# Reading a nanobody interface, mutant by mutant

The starting design is a nanobody modelled against a DUF2845 domain-containing protein from Luteibacter. Both chains are numbered sequentially, without an antibody numbering scheme.

Target: MKTLRFAAFALAAMFAGHASAASTVRFGQQVLSVGDTEGKVYQVAGQPTRTRPIESDHGGYQGDRLDYDTGAKTVQVFVRDGRVTRIEEINN

Starting design: QVQLVESGGGLVQAGGSLRLSCAASGFTYRPYYVWWYRQAPGKEREWVAAINLRRSYTWYADSVKGRFTISRDNAKNTVYLQMNSLKPEDTAVYYCNVEVLTSDGDTEDYWGQGTQVTVSA

In silico complex, binder last:
Amino acid sequence: MKTLRFAAFALAAMFAGHASAASTVRFGQQVLSVGDTEGKVYQVAGQPTRTRPIESDHGGYQGDRLDYDTGAKTVQVFVRDGRVTRIEEINN
Amino acid sequence: QVQLVESGGGLVQAGGSLRLSCAASGFTYRPYYVWWYRQAPGKEREWVAAINLRRSYTWYADSVKGRFTISRDNAKNTVYLQMNSLKPEDTAVYYCNVEVLTSDGDTEDYWGQGTQVTVSA
Repeated sequence: MKTLRFAAFALAAMFAGHASAASTVRFGQQVLSVGDTEGKVYQVAGQPTRTRPIESDHGGYQGDRLDYDTGAKTVQVFVRDGRVTRIEEINN
Repeated sequence: QVQLVESGGGLVQAGGSLRLSCAASGFTYRPYYVWWYRQAPGKEREWVAAINLRRSYTWYADSVKGRFTISRDNAKNTVYLQMNSLKPEDTAVYYCNVEVLTSDGDTEDYWGQGTQVTVSA
């Protein structure tokens, strides 16, 4: 008879903020959507709190991540070739 | 010591042109973005234009699109805002903001003190 003991290797994101993908996000009275131009991001949301270039493992530029700290959330807007490709929301 | 100096403001009649300069010195890190803002008396600061210096991409607020153009001179570490077809509603203090990439991959931003643009009717 085999006795099997499992050490639970929990995926311990014990304290990481909750991130969720979105197709749209609201800034005040206006909305950003995946597919919007990068210029619209600046018009609607203003200058990012942080900007980080995204590069591949082989050194190629893959766009930028634009971070917006809004208090309760951080909104990450991903842009490439002048367009929004992805929006992520992270609870702080 | 990091310094940003805007210049080129002044008084001009409607329909005229001005070229603003944002000259940067003393940075340890490479400039990444330059932003232009303006603030009219009694109004909130308004985004005008931006340039991504790595890719030379430019963006403009709808209110200035087609009239304003960003350019740069790498040899002088200077970014320009060419303002054509000026209107009285363009009257404001204009500011540049330079974002630099830090060694840890984040950005830091620096503000100039502003230059006055006044457009008379």

The nanobody's W35, W47 and W59 lie against a target helix around Y42. Its Y32, Y33 and N52 hydrogen-bond to target D64, while CDR3 runs along the target's Q47 to P53 stretch.

All structures and outcomes here come from computation, and none has been measured. Each mutant alters the current lead, the best nanobody so far, and is compared with it.

## 1. Position 55

What does swapping one positive side chain for another, R55K in CDR2, do?

Predicted binding stays about level, so the current lead stands. Lysine rests against target Y61 as arginine did, suggesting that this contact does not need arginine's particular head group.

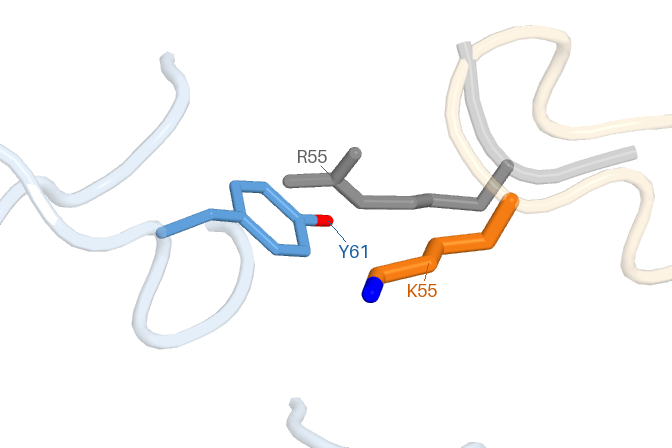
R55K beside target Y61, with the old side chain gray, the new one orange and target residues blue. These views use one predicted model apiece and draw its polar contacts as dashes; the description keeps to bonds found in a majority of the models.

## 2. Position 106

How does the charge reversal D106K in CDR3 fare?

It is expected to make little difference and is not kept. The salt bridge to target R52 disappears, and lysine finds no lasting partner. The bridge may be worth little, or new packing by binder Y33 and A50 may offset its loss.

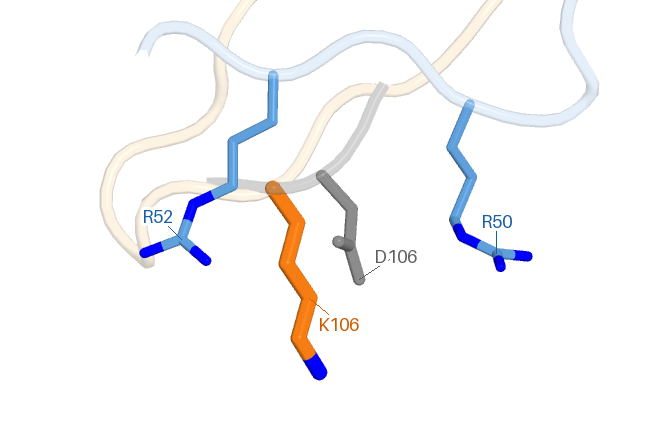
D106K with target R50 and R52.

## 3. Positions 35 and 59

What follows from W35Y+W59H, in CDR1 and CDR2?

The pair is expected to hurt badly and is dropped. W35 covered target Y42, Q47 and P48, and W59 covered target E38, G39 and Y42. The mutant cannot be placed reliably. Smaller, more polar rings plausibly cover this surface poorly, though neither mutation is tested alone.

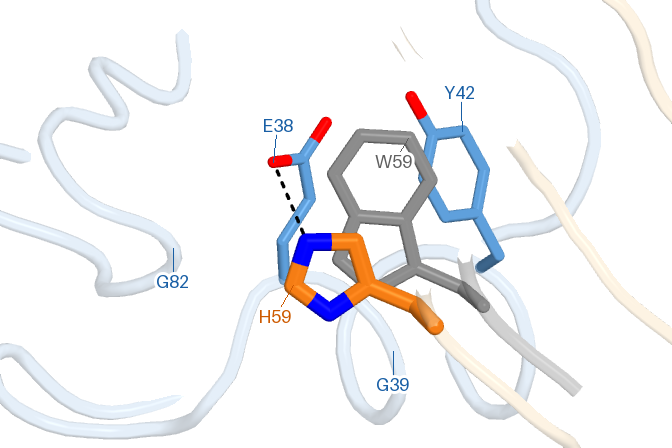
W59H with target E38, G39, Y42 and G82.

## 4. Positions 33 and 101

Does Y33L+L101Y, in CDR1 and CDR3, change the outlook?

It is expected to hurt, leaving the current lead in place. Y33 hydrogen-bonded to target E38 and D64, which leucine's side chain cannot do, and L101 lay against target P53. The mutant's position is too uncertain to read new contacts.

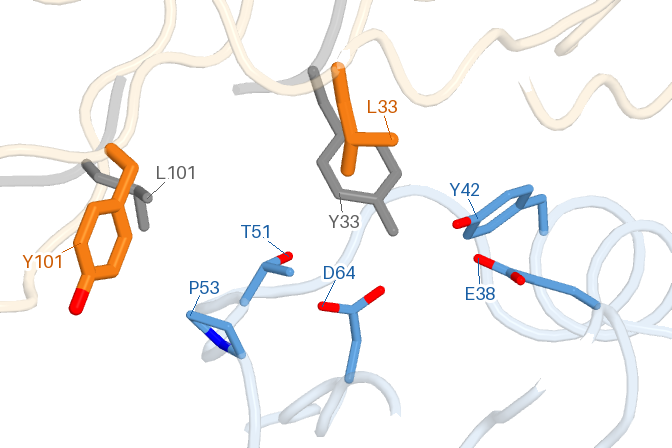
Y33L+L101Y with target E38, Y42, T51, P53 and D64.

## 5. Positions 54, 97 and 107

What about R54Y+N97R+T107S, across CDR2 and CDR3?

Predicted binding declines, and the trio is set aside. R54 paired with target E55, N97 hydrogen-bonded to target Q47, and T107 to the backbone of target T51. No dependable binding arrangement emerges, so the cause stays open.

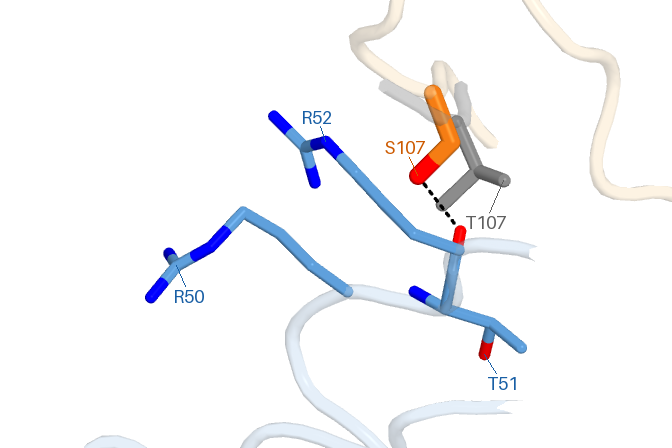
T107S with target R50, T51 and R52.

## 6. Positions 32 and 53

How does Y32R+L53F, in CDR1 and CDR2, compare?

It is expected to help and becomes the current lead. Arginine replaces tyrosine's hydrogen bond to target D64 with a salt bridge, hydrogen-bonds to target T51 and still lies against target P53. Neither residue at 53 has a persistent target contact. Charge pairing is a plausible explanation, but the mutations are not separated.

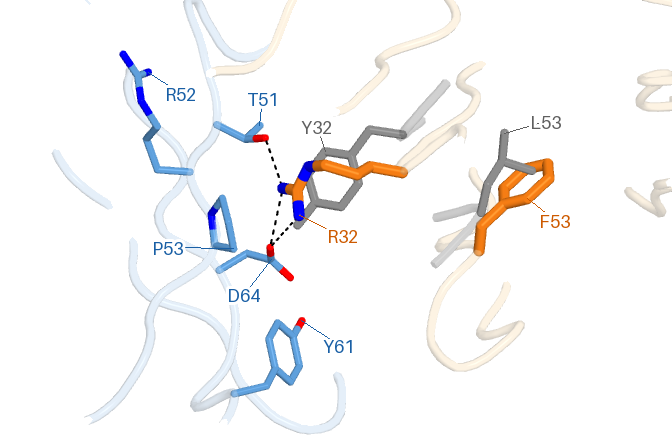
Y32R+L53F with target T51, R52, P53, Y61 and D64.

## 7. Position 57

What happens with Y57L in CDR2?

Leucine is expected to help, and it is carried forward. Tyrosine touched target D81 and G82, whereas leucine touches only D81. These contacts do not explain the gain.

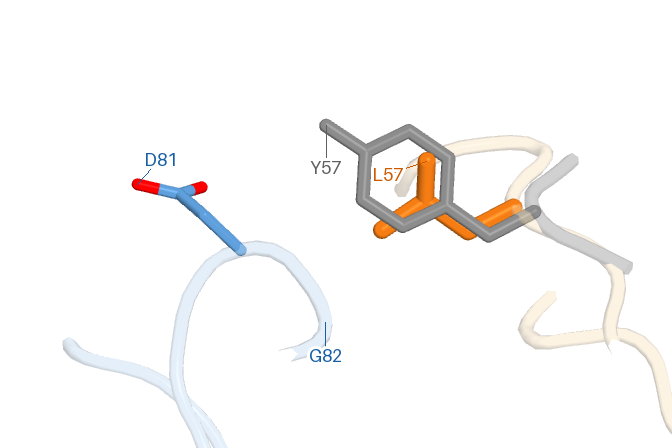
Y57L with target D81 and G82.

## 8. Positions 55 and 109

Where does R55N+D109Y, in CDR2 and CDR3, leave the design?

Predicted binding improves, making this the current lead. N55 keeps the contact with target Y61. D109 only grazed target Q47, but Y109 lies against target Q47 and T49 and hydrogen-bonds to the backbone of target P48. Binder R32 also gains packing, while D106 loses its salt bridge. Fuller coverage may account for the pair's advantage.

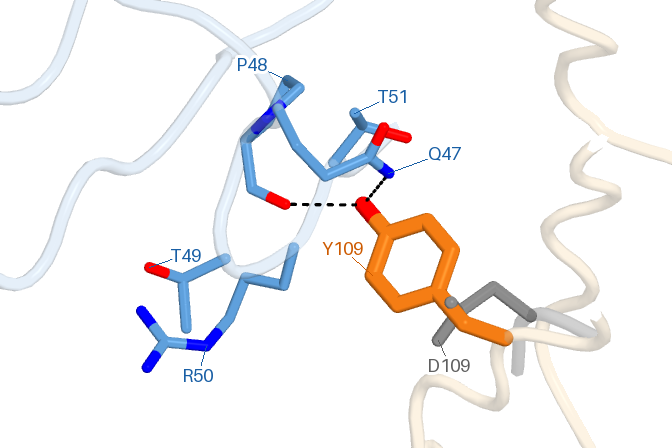
D109Y with target Q47, P48, T49, R50 and T51.

## 9. Positions 33, 54 and 109

What is the effect of Y33L+R54I+Y109V, one in each CDR?

Together they are expected to hurt and are not adopted. L33 retains only target T51, losing the hydrogen bonds to E38 and D64 and the packing against L66. I54 touches target Y61 but cannot pair with E55, and V109 hardly reaches target Q47. Both mutants containing Y33L fall behind, hinting that the tyrosine matters.

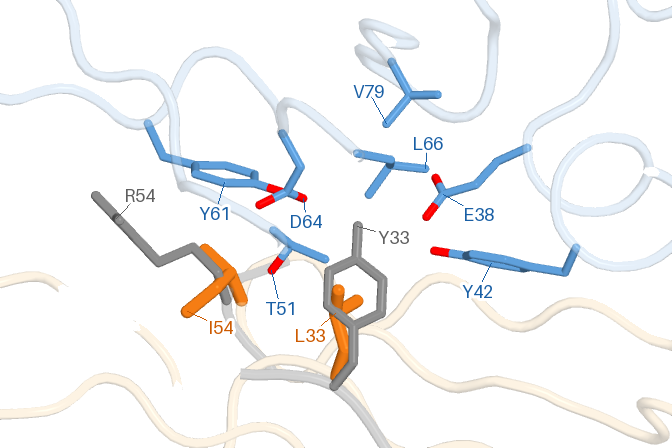
Y33L+R54I with target E38, Y42, T51, Y61, D64, L66 and V79.

## 10. Positions 31 and 101

How do the methionines of P31M+L101M, in CDR1 and CDR3, perform?

They are expected to hurt, so the current lead remains. Position 31 has no regular partner either way, and 101 shifts from target R52 to P53. Binder R32 loses some packing. Removing a rigid proline might loosen CDR1, but the contacts do not settle this.

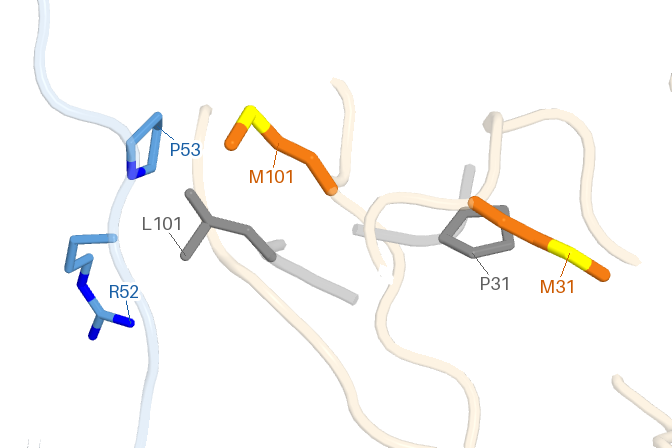
P31M+L101M with target R52 and P53.

## 11. Positions 32 and 57

What comes of the conservative pair R32K+L57I?

A large predicted loss rules it out. K32 still hydrogen-bonds to target T51 but loses the D64 salt bridge and the packing against R52 and P53. I57 loses target D81. Arginine's reach and leucine's shape may each matter beyond charge or hydrophobicity.

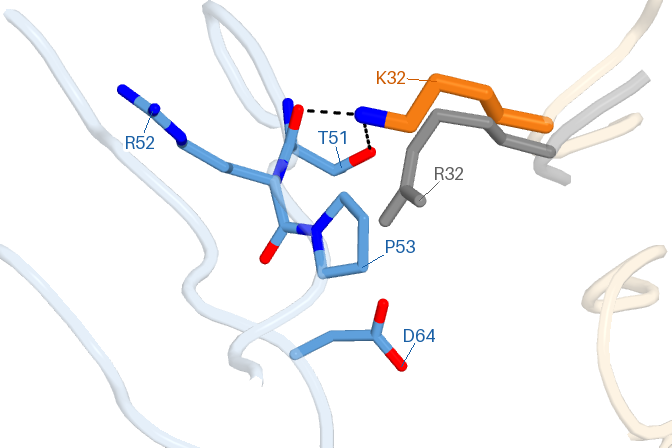
R32K with target T51, R52, P53 and D64.

## 12. Positions 32, 52 and 101

And R32G+N52D+L101I, spanning the three CDRs?

This mutant is expected to hurt severely and is discarded. G32 and I101 hold no lasting target contacts. N52 hydrogen-bonded to target Y61 and D64, whereas D52 puts a negative charge near D64. Binder R54 switches from target E55 to D64, apparently without making up for these losses.

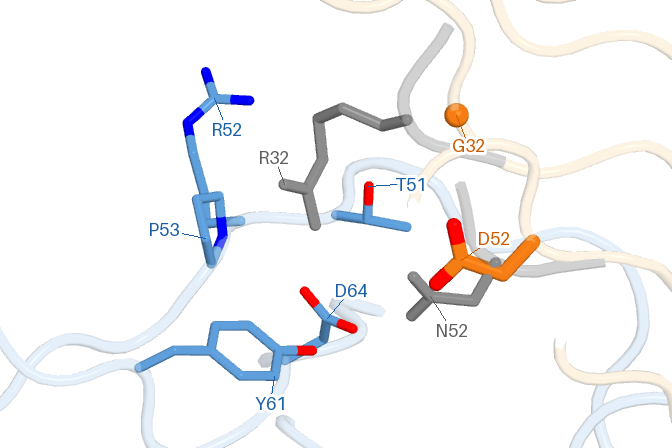
R32G+N52D with target T51, R52, P53, Y61 and D64.

## 13. Positions 54 and 57

How does CDR2 respond to R54D+L57S?

The mutations are expected to hurt and are left behind. D54 still touches target Y61, but trades the E55 salt bridge for a like charge near target D64. Serine no longer holds target D81. Repulsion and lost packing could both contribute.

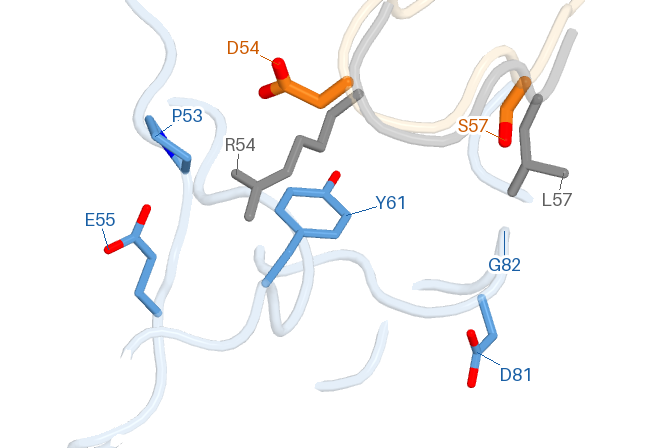
R54D+L57S with target P53, E55, Y61, D81 and G82.

## 14. Positions 52 and 109

What does N52D+Y109M, in CDR2 and CDR3, bring?

The prediction hardly moves, and the current lead is unchanged. D52 gives up its hydrogen bonds and sits near acidic target E38 and D64. M109 leaves the target's Q47 to T49 stretch for R50. Unless methionine compensates, N52D is tolerated, so it probably does not explain mutant 12's steep drop alone.

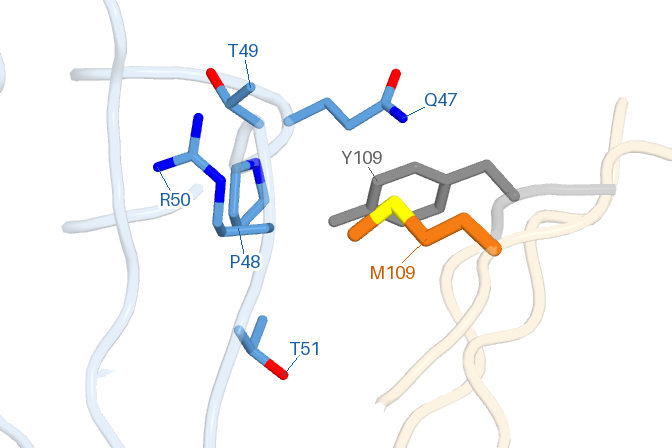
Y109M with target Q47, P48, T49, R50 and T51.

## 15. Positions 54, 99 and 109

How does R54K+E99L+Y109L, in CDR2 and CDR3, measure up?

It is expected to help and takes over as the current lead. E99 hydrogen-bonded to target T51, while L99 lies across target P48, T49 and R50. L109 keeps only target Q47, and K54 keeps target Y61 without the E55 salt bridge. Nonpolar packing along the strand may outweigh the lost polar contacts, though no mutation is isolated.

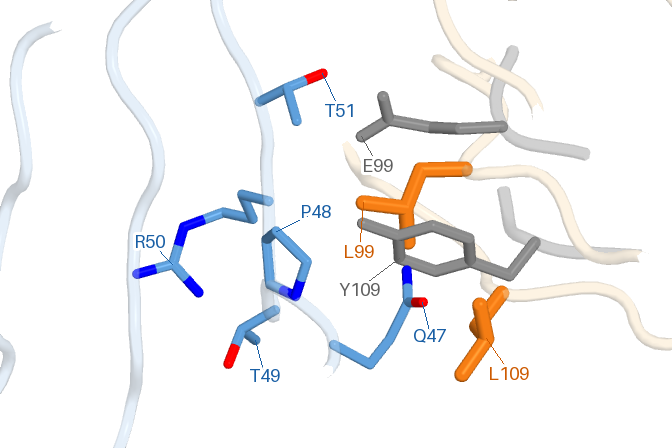
E99L+Y109L with target Q47, P48, T49, R50 and T51.

## 16. Positions 99 and 105

What results from L99V+G105S in CDR3?

Predicted binding weakens, and neither mutation is retained. The shorter valine loses target P48, T49 and R50 and merely brushes T51. S105 loses glycine's backbone hydrogen bond to target R52. Leucine's length and glycine's flexibility may both suit this strand.

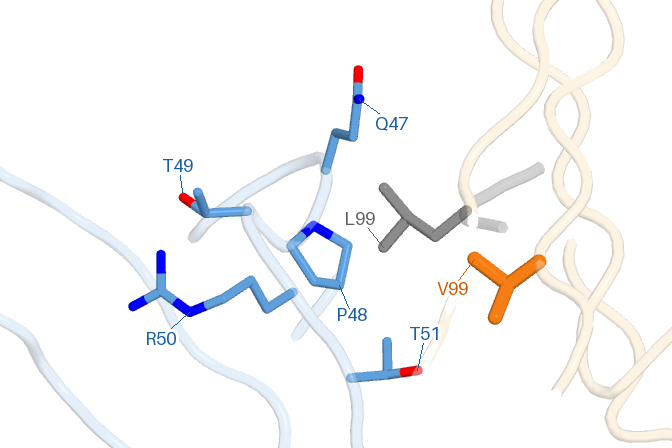
L99V with target Q47, P48, T49, R50 and T51.

## 17. Positions 57 and 106

What does L57Y+D106N, in CDR2 and CDR3, do?

No clear change is expected, so the current lead holds. Either residue at 57 touches target D81, and either at 106 only skims target R52. Leucine's earlier advantage may depend on its surroundings, or D106N may mask it.

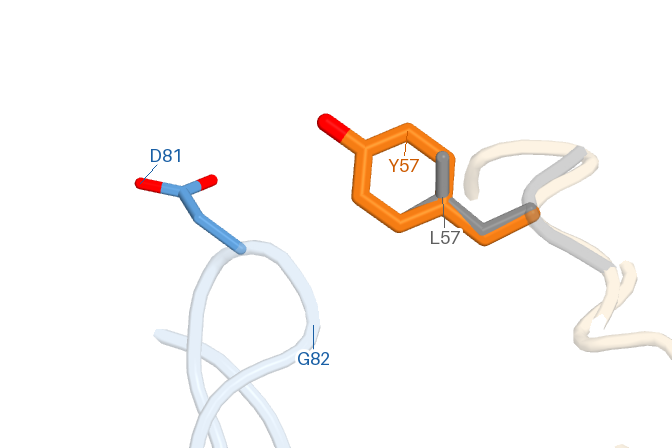
L57Y with target D81 and G82, the old binder overlaid on the new pose.

## What this target wants

The best design is mutant 15, carrying Y32R+L53F+R54K+R55N+Y57L+E99L+D109L relative to the start. It is predicted to bind far better, with a confidently modelled interface.

Final design: QVQLVESGGGLVQAGGSLRLSCAASGFTYRPRYVWWYRQAPGKEREWVAAINFKNSLTWYADSVKGRFTISRDNAKNTVYLQMNSLKPEDTAVYYCNVLVLTSDGDTELYWGQGTQVTVSA

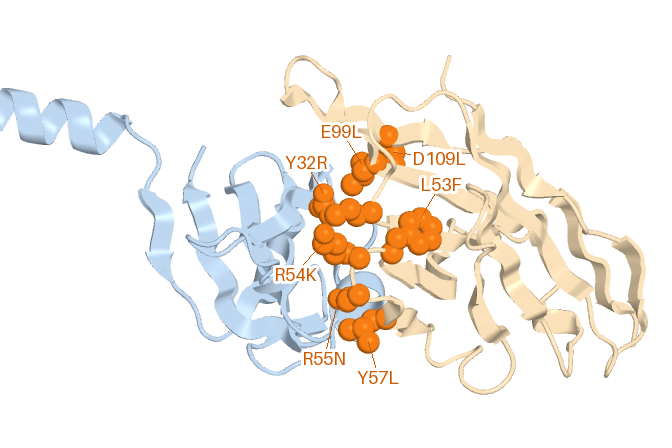
The final complex, target pale blue and binder pale orange, with side chains that differ from the start as orange spheres.

The predictions favor large aromatics at binder 35 and 59, which join W47 around the target's helix and adjoining loop. They favor arginine at 32 to pair with target D64, and tyrosine at 33 to hydrogen-bond to target E38 and D64. Binder Y37 and N97 supply hydrogen bonds to target Q47.

Along target Q47 to R52, the favored combination is leucine at 99, a sizeable uncharged side chain at 109 and glycine at 105. Leucine or tyrosine at 57 reaches target D81. Positions 55 and 106 appear tolerant, and the salt bridges to target R52 and E55 seem dispensable.

The predictions discourage shrinking the aromatics, replacing R32, shortening 99 or 109 to valine, and isoleucine or serine at 57. Acidic residues near target D64 bring no predicted gain. Most of these preferences are inferred from combined mutations, so each position's share remains uncertain.